# Mutational analysis of a minibinder against Suppressor of cytokine signaling 2

The target is Suppressor of cytokine signaling 2 from Ditrysia.

Target sequence: MVVKLPDACVEVPISSWSGACPNCRHELRVSLAACPGKRQPHTPLTPPFTVSHTYFTPYTTTLPPLDDSLRRLDETYRALRLSGWYYGRLDWQGARSLLKDASVGAFLIRNSGDSNFIFALSVQTDRGPTSVRLHFEEGFFRLDCDRLQVRCMPRFRCVVELIQHYTRETREGQRGVGTVWVDRDGCPHSPVLLSTPLRKEPPSLMHAARLAVHRTLDSNPLKPKLWCAPKHRLLPLPSTLIDYLGEYPYSV

Starting binder sequence: MTLQEMRDFVREFDEEQRRLGRRLSRREFMREFLRALKRKMARLAGEDPDIYDSDDDDSDDSFYLRRR

The predicted pose of the binder on its target:
Amino acid sequence: MVVKLPDACVEVPISSWSGACPNCRHELRVSLAACPGKRQPHTPLTPPFTVSHTYFTPYTTTLPPLDDSLRRLDETYRALRLSGWYYGRLDWQGARSLLKDASVGAFLIRNSGDSNFIFALSVQTDRGPTSVRLHFEEGFFRLDCDRLQVRCMPRFRCVVELIQHYTRETREGQRGVGTVWVDRDGCPHSPVLLSTPLRKEPPSLMHAARLAVHRTLDSNPLKPKLWCAPKHRLLPLPSTLIDYLGEYPYSV
Amino acid sequence: MTLQEMRDFVREFDEEQRRLGRRLSRREFMREFLRALKRKMARLAGEDPDIYDSDDDDSDDSFYLRRR
């Protein structure tokens, strides 16, 4: 069943929730019907105050304006520069060399050598280092995946957000749900585990504190389904510190 | 890089493709654009941008995720 998904970034709910995309639903909206999807809840009943609402599947029917794609690329590059685990030009052989003595689940982001992809994720597994490419399609990032599962893959506005999602899945240890790396021959290789970024250098004290705040917010039992604003803006802090937290809104 | 600098980069890239007389499909456009973007980011980082002048068949990047 294909329910037209709301436009992820064009709407703010006035009288109902804006339940389109994961975290980007703070800025979205379209209303055609109540949003039943557990993975992508929506509330299409709200009259728009700024934009019309339409549901689209993000991967098939609507290409975002070029400006939105550029904004997301810019946001990703800014976040990667601040992350400490973006290695840029590093090739696969260099990434393998850095990861070979790292613990299982150590990872980094680098540029892909394949011109069809902008980034690659390199990760240490229990069978040695491997790499997977990141797709950038219709203004969103996803990991390369089994061809039959593309429609089910989570998609993200930022590579750091994507990585945060998978590190969270590793930390939460989902029983009975197997996600594996598959080699180029189609053979299952190793579990997908993303634990600790391989940093080029230790984070500054301020950045480490920022990560700790976001980690705490991620653990807080706040009711995010009722909230349209990022959690860090709810803290009783001066605006300067709120802005600093928002510059890198991630826990990894 | 600022958003305006990114917009300027895209505009200059698009003008260069027209100047070269290229008629690119959407997929080909993204491929060339990503190559040009990687070159620009390498230059801003003080690295050799020419490494991205050709396709590099990095076969080790061919792993992918499967959910059971």

All structures and changes in binding described here are computed, not measured.

## Trial 1. p.Met1Asn + p.Lys38Tyr

The binder mutations p.Met1Asn + p.Lys38Tyr reduce predicted binding relative to the starting design, which serves as the reference until a variant improves on it. Binder Met1 only grazes target Asp74 and Arg81. Binder Lys38, in helix 2, lies against target Asn111 and Ile118 and hydrogen-bonds to the backbone of Ser112, Asp114 and Phe117.

The variant cannot be placed reliably on the target. A rigid phenol is probably a poor substitute for an ammonium group that serves several backbone carbonyls at once, although the two mutations are not tested separately.

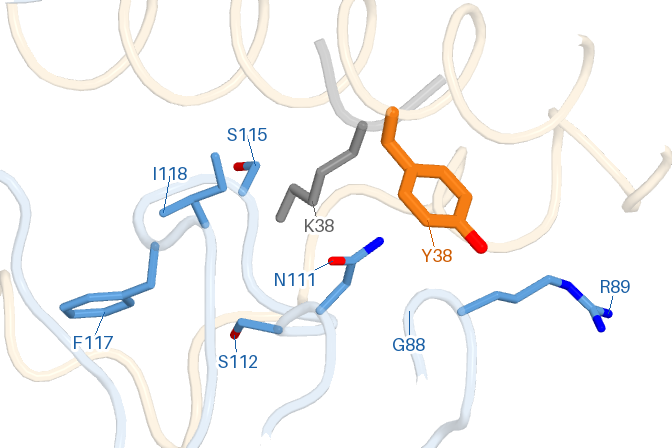
Close-up of p.Lys38Tyr, with the variant overlaid on the reference pose, the old side chain in gray, the new one in orange and target residues, including Asn111, Ser112, Phe117 and Ile118, in blue. Each close-up shows one of several predicted models, with close polar atoms joined by dashes; the description keeps to bonds found in a majority of the models.

## Trial 2. p.Arg7Pro

Computed binding goes down with p.Arg7Pro, and the reference stays. Binder Arg7, in helix 1, forms a salt bridge with target Asp67. Proline removes that charge and, lacking a backbone amide hydrogen, tends to disrupt helices. Either effect could be responsible, as the variant yields no dependable model of the complex.

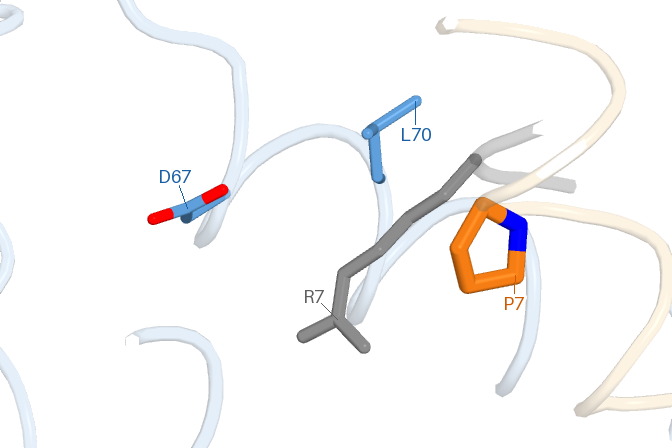
The p.Arg7Pro site with target Asp67 and Leu70.

## Trial 3. p.Arg68Gln

With p.Arg68Gln, predicted binding is essentially unchanged, and the mutation is not carried forward. The binder's C-terminal residue keeps its main-chain hydrogen bond to target Gly178, while its packing shifts from Gly178 to Val180. Elsewhere, binder Asp56 loses its backbone hydrogen bond to target Gly113. The terminus is held through its backbone, which may explain why its charge is dispensable.

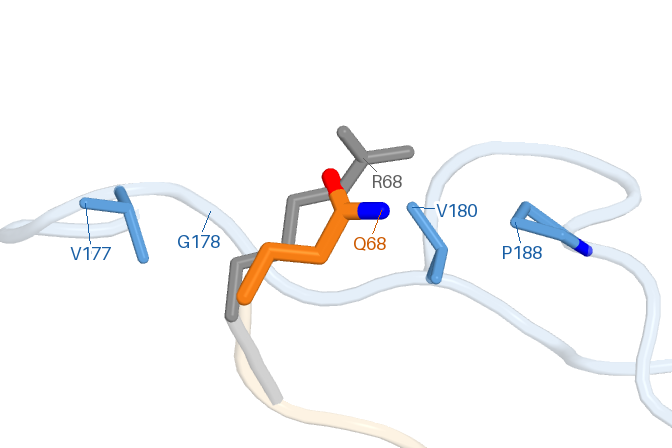
The p.Arg68Gln site with target Val177, Gly178, Val180 and Pro188, the old binder overlaid on the new pose.

## Trial 4. p.Asp56Glu

The mutation p.Asp56Glu leaves computed binding about level and is not adopted. Binder Asp56, in a loop, rests against target Gly113 and shares a backbone hydrogen bond with it. Glutamate, one methylene longer, only brushes target Gly113 and Asp114. As in trial 3, this hydrogen bond appears to contribute little.

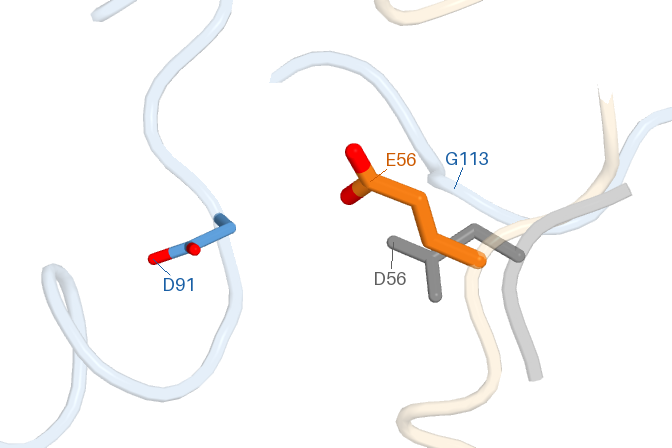
The p.Asp56Glu site with target Asp91 and Gly113, the old binder overlaid on the new pose.

## Trial 5. p.Lys38Arg + p.Tyr64Phe

Predicted binding is reduced by p.Lys38Arg + p.Tyr64Phe, so neither is kept. Arginine preserves the charge of binder Lys38 but presents a broader, planar group to the target backbone around Ser112. Binder Tyr64, in the C-terminal strand, contacts target Asp144, Cys145, Asp146 and Val182, and phenylalanine removes only its hydroxyl. No trustworthy bound structure emerges, and this trial alone cannot apportion the loss.

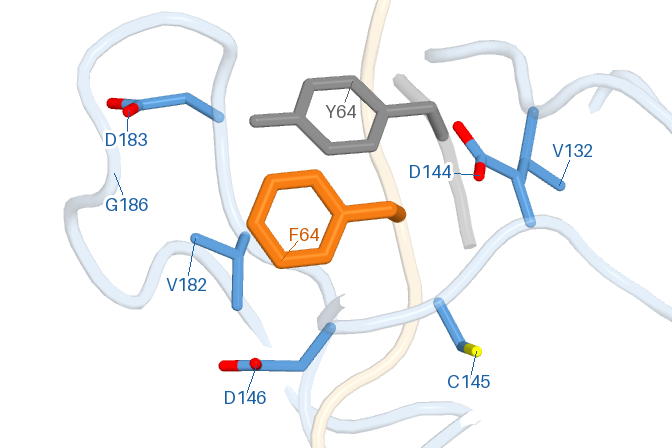
The p.Tyr64Phe site with target residues including Asp144, Cys145, Asp146 and Val182.

## Trial 6. p.Arg7Glu + p.Arg67Val

For p.Arg7Glu + p.Arg67Val, computed binding goes down and the reference is retained. Both binder arginines form salt bridges, Arg7 with target Asp67 and Arg67 with target Glu169. The backbone of Arg67 also hydrogen-bonds to target Gln149.

The variant's placement is uncertain. In the reference geometry, Glu7 would face a like charge and Val67 could not pair with a carboxylate, so either mutation may be harmful.

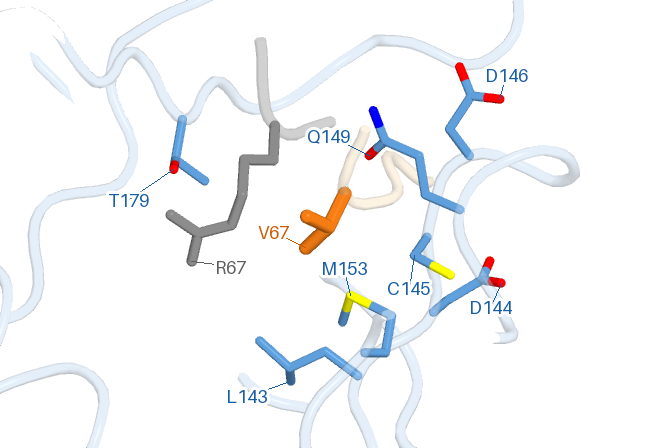
The p.Arg67Val site with target residues including Asp146, Gln149, Met153 and Thr179, the variant overlaid on the reference pose.

## Trial 7. p.Met41Leu + p.Ser62Asp

The pair p.Met41Leu + p.Ser62Asp reduces predicted binding and is dropped. Binder Met41, in helix 2, leans on target Tyr77, while binder Ser62, in a loop, makes marginal contact with target Ser131, Arg133, Val182 and Arg184. Branched leucine may fit the ring less well than flexible methionine, or aspartate may disturb an already acidic loop despite the nearby target arginines. Without a reliable model of the variant complex, the cause is unresolved.

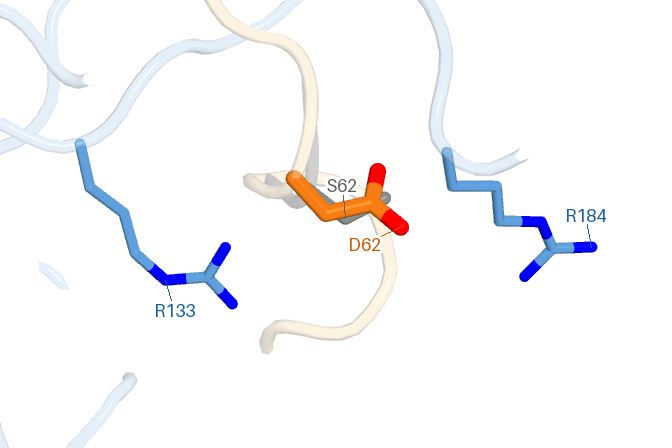
The p.Ser62Asp site with target Arg133 and Arg184.

## Trial 8. p.Arg26Val + p.Lys38Arg

Computed binding goes down with p.Arg26Val + p.Lys38Arg, leaving the reference in place. Binder Arg26, in helix 2, has no persistent target contact in the reference, and the variant has no well-defined binding mode.

Every variant that replaces binder Lys38 fares worse, suggesting that the target backbone there suits lysine specifically. Each carries a second mutation, however, and here valine's low helix propensity could also matter.

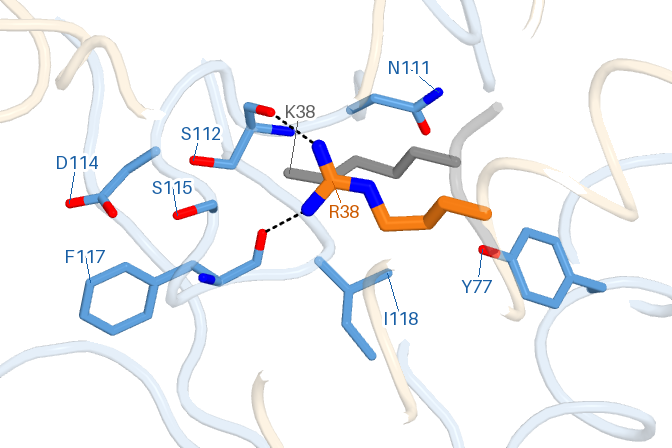
The p.Lys38Arg site with target residues including Asn111, Ser112, Asp114 and Phe117.

## Trial 9. p.Tyr52Ala

Predicted binding is greatly improved by p.Tyr52Ala, and this variant becomes the reference. Binder Tyr52, in helix 3, lies against target Asn111 and hydrogen-bonds to it, whereas Ala52 only skims target Gly113.

Contacts also shift far from the mutation. Binder Leu3, Met30 and Phe33 gain packing against target Asp74, Leu66 and Leu70, respectively. Binder Met6, Arg31 and Leu34 lose theirs with target Leu73, Ser115 and Phe117. One interpretation is that removing the bulky ring lets the helices settle better onto the target's hydrophobic Leu66 and Leu70. A side chain can thus make plausible local contacts and still be unfavorable overall.

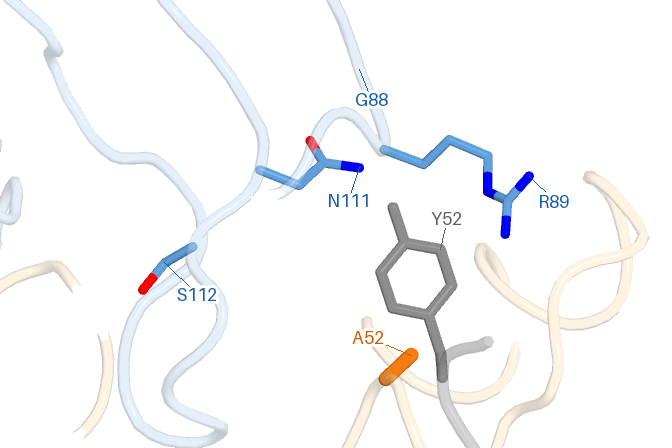
The p.Tyr52Ala site with target Gly88, Arg89, Asn111 and Ser112.

## Trial 10. p.Arg35Met

With p.Arg35Met, computed binding goes down sharply from the new reference, and the mutation is discarded. Binder Arg35, in helix 2, contacts target Ser115, as does methionine. Binder Arg31 gains a hydrogen bond to target Asn116, and binder Ser62 gains contact with target Arg184.

However, binder Phe63 loses its backbone hydrogen bond to target Ser131, and the salt bridge from binder Arg67 to target Glu169 disappears. The local contact does not explain so large a drop. A long, charged side chain beside this polar target loop may help to position the rest of the binder.

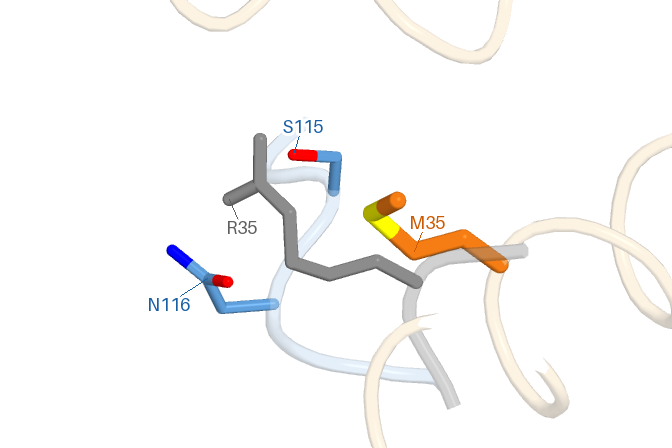
The p.Arg35Met site with target Ser115 and Asn116.

## Trial 11. p.Tyr64Phe

On its own, p.Tyr64Phe leaves predicted binding about the same, and tyrosine is retained. Binder Phe64 preserves the packing against target Asp144, Cys145, Asp146 and Val182, along with the backbone hydrogen bond to Val182. The hydroxyl therefore seems unnecessary. This points to p.Lys38Arg as the likelier cause of the loss in trial 5, although the reference has since changed.

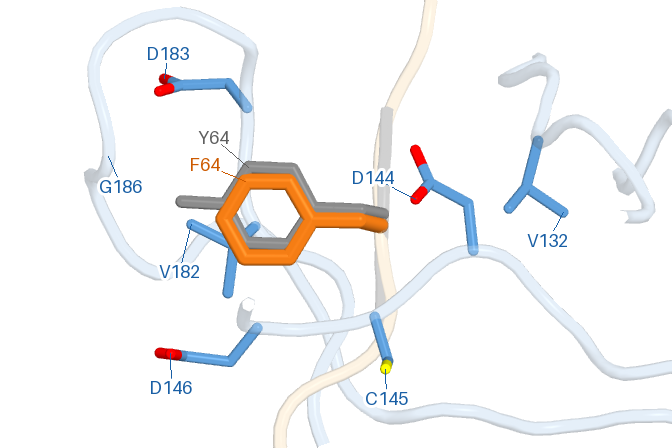
The p.Tyr64Phe site with target residues including Val132, Asp144, Cys145, Asp146 and Val182.

## Trial 12. p.Arg35Ser

Predicted binding is strongly reduced by p.Arg35Ser, which is not kept. Binder Arg35 reaches target Ser115 in the reference, but the variant cannot be positioned with any certainty. Neither short, polar serine nor long, nonpolar methionine replaces arginine, suggesting a need for positive charge, or for reach combined with hydrogen bonding.

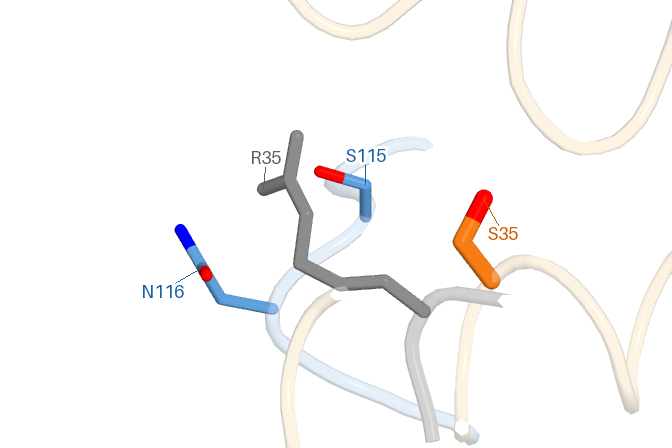
The p.Arg35Ser site with target Ser115 and Asn116.

## Trial 13. p.Glu15Arg + p.Arg68Gln

Computed binding goes up with p.Glu15Arg + p.Arg68Gln, and both enter the reference. Binder position 15, in helix 1, makes no lasting target contact as either residue. Binder Gln68 keeps the backbone hydrogen bond to target Gly178 and moves its packing to Val180. A salt bridge also appears between binder Asp60 and target Arg133.

Because p.Arg68Gln alone is neutral in trial 3, the charge reversal at position 15 may act indirectly. It is never tested alone, however, and the backgrounds differ, so the gain is assigned to the pair.

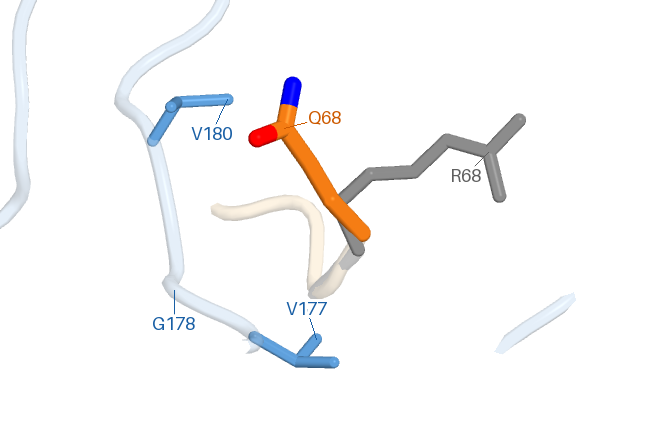
The p.Arg68Gln site with target Val177, Gly178 and Val180.

## Trial 14. p.Asp14Val + p.Gln68Arg

The combination p.Asp14Val + p.Gln68Arg greatly reduces predicted binding and is set aside. Binder Asp14, in helix 1, makes only glancing contact with target Thr60, and binder Gln68 engages target Gly178 and Val180. The variant gives no credible bound arrangement. Arginine at position 68 is tolerated in earlier designs, which casts suspicion on Val14, perhaps through helix destabilization. The contacts do not account for the size of the loss.

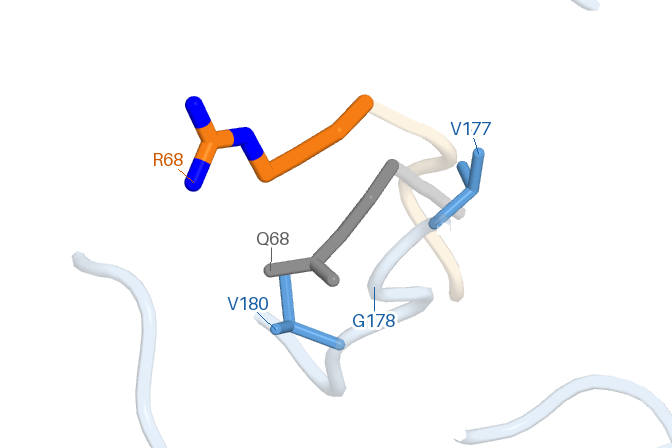
The p.Gln68Arg site with target Val177, Gly178 and Val180.

## Trial 15. p.Val10Met

With p.Val10Met, predicted binding is improved, and the variant becomes the reference. At this position in binder helix 1, both side chains contact target Leu66 and Leu70. Binder Arg26 now also rests against target Leu66. Methionine is longer, more flexible and more favorable in a helix than valine, so it plausibly fits the same hydrophobic patch more closely.

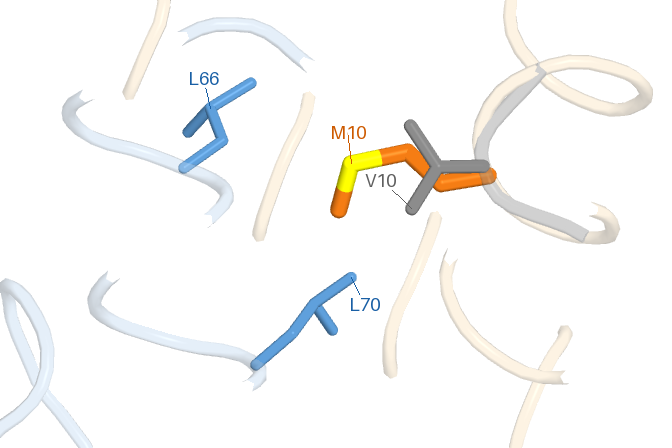
The p.Val10Met site with target Leu66 and Leu70, the old binder overlaid on the new pose.

## Trial 16. p.Arg18Tyr

Computed binding holds roughly steady with p.Arg18Tyr, which is not adopted. Binder Arg18, in helix 1, lies against target Tyr59 and hydrogen-bonds to it, whereas Tyr18 finds no stable partner. Binder Met10 gains contact with target Thr62. Either that gain compensates or the interaction with target Tyr59 is worth little.

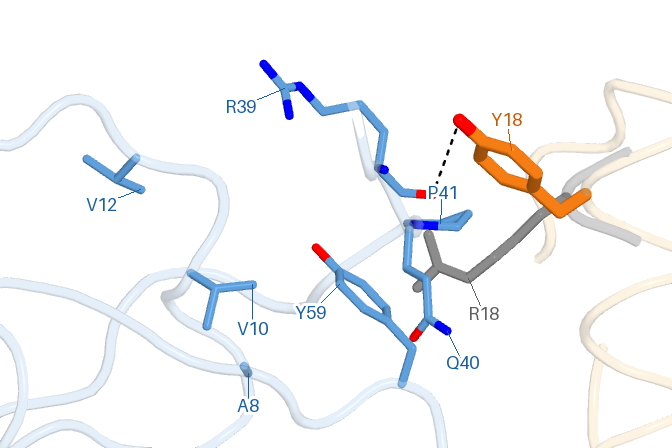
The p.Arg18Tyr site with target residues including Arg39, Gln40, Pro41 and Tyr59.

## Trial 17. p.Ser54His

Predicted binding is effectively unchanged by p.Ser54His, and the reference stays. Neither side chain at this binder loop position consistently touches the target, which probably explains the tolerance. A new hydrogen bond between binder Asp61 and target Trp92 brings no evident benefit.

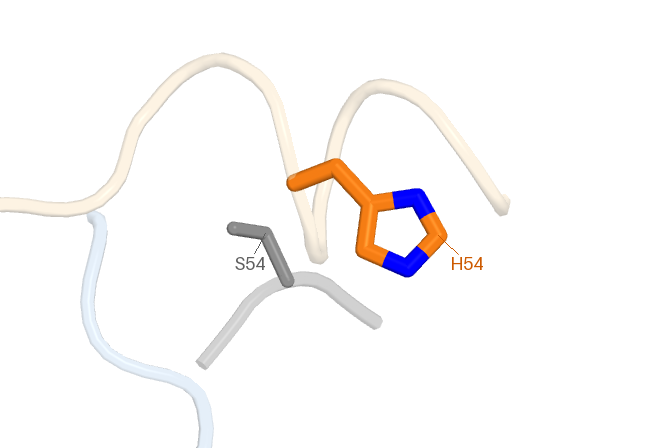
The p.Ser54His site, with no target residue near enough to be drawn.

## Trial 18. p.Met10Tyr

For p.Met10Tyr, computed binding goes down, and methionine is retained. Binder Tyr10 touches target Leu66 but no longer Leu70. Binder Arg26 and Phe29 also lose contact with target Leu66, although binder Met30 gains contact with target Phe136. Taken with trial 15, this suggests that the patch accepts more length than valine offers but accommodates a rigid, polar-tipped ring less well than a flexible chain.

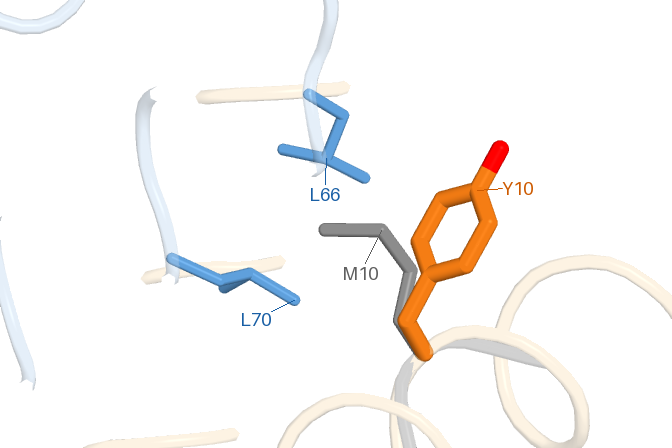
The p.Met10Tyr site with target Leu66 and Leu70.

## Final design and target preferences

The best design is that of trial 15, carrying p.Val10Met + p.Glu15Arg + p.Tyr52Ala + p.Arg68Gln. Its predicted binding is greatly improved over the start, and its interface is modelled with confidence.

Final binder sequence: MTLQEMRDFMREFDREQRRLGRRLSRREFMREFLRALKRKMARLAGEDPDIADSDDDDSDDSFYLRRQ

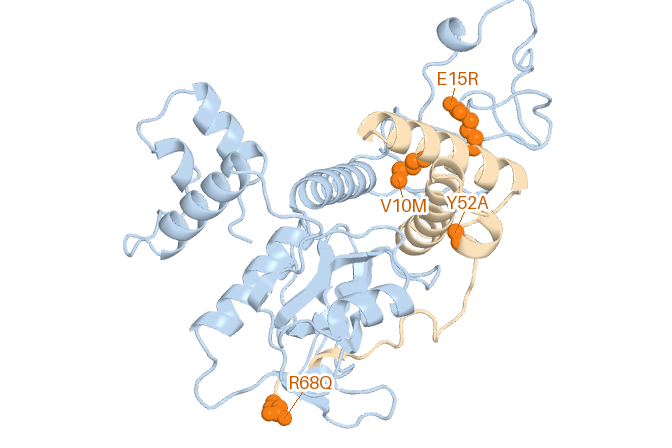
The whole final complex, with the target in pale blue, the binder in pale orange and side chains that differ from the start as orange spheres.

The predictions favor a largely hydrophobic helical face over target Leu66 and Leu70, formed by binder Leu3, Met6, Met10, Phe29, Met30 and Phe33. Methionine is preferred to valine or tyrosine at position 10, and binder Arg7 pairs with target Asp67 alongside. At the target loop from Ser112 to Phe117, they favor arginine at binder position 35 and, on the evidence of paired mutations, lysine at 38. At binder position 52, small alanine does much better than tyrosine.

The binder's C-terminal segment, residues 63 to 68, is modelled as held by backbone hydrogen bonds. Its Phe63 and Leu65, both untested, supply hydrophobic packing, and either tyrosine or phenylalanine serves at 64. Binder Arg66 and Arg67 pair with target Asp146 and Glu169, while binder Asp60, in the preceding loop, pairs with target Arg110 and Arg133.

Binder positions 18, 54, 56 and 68 tolerate the single mutations tried. The predictions disfavor replacing Arg35, proline at 7, and tyrosine at 10 or 52. Less certainly, they also disfavor replacing Lys38, removing the positive charges at 7 and 67, and placing valine at helical position 14.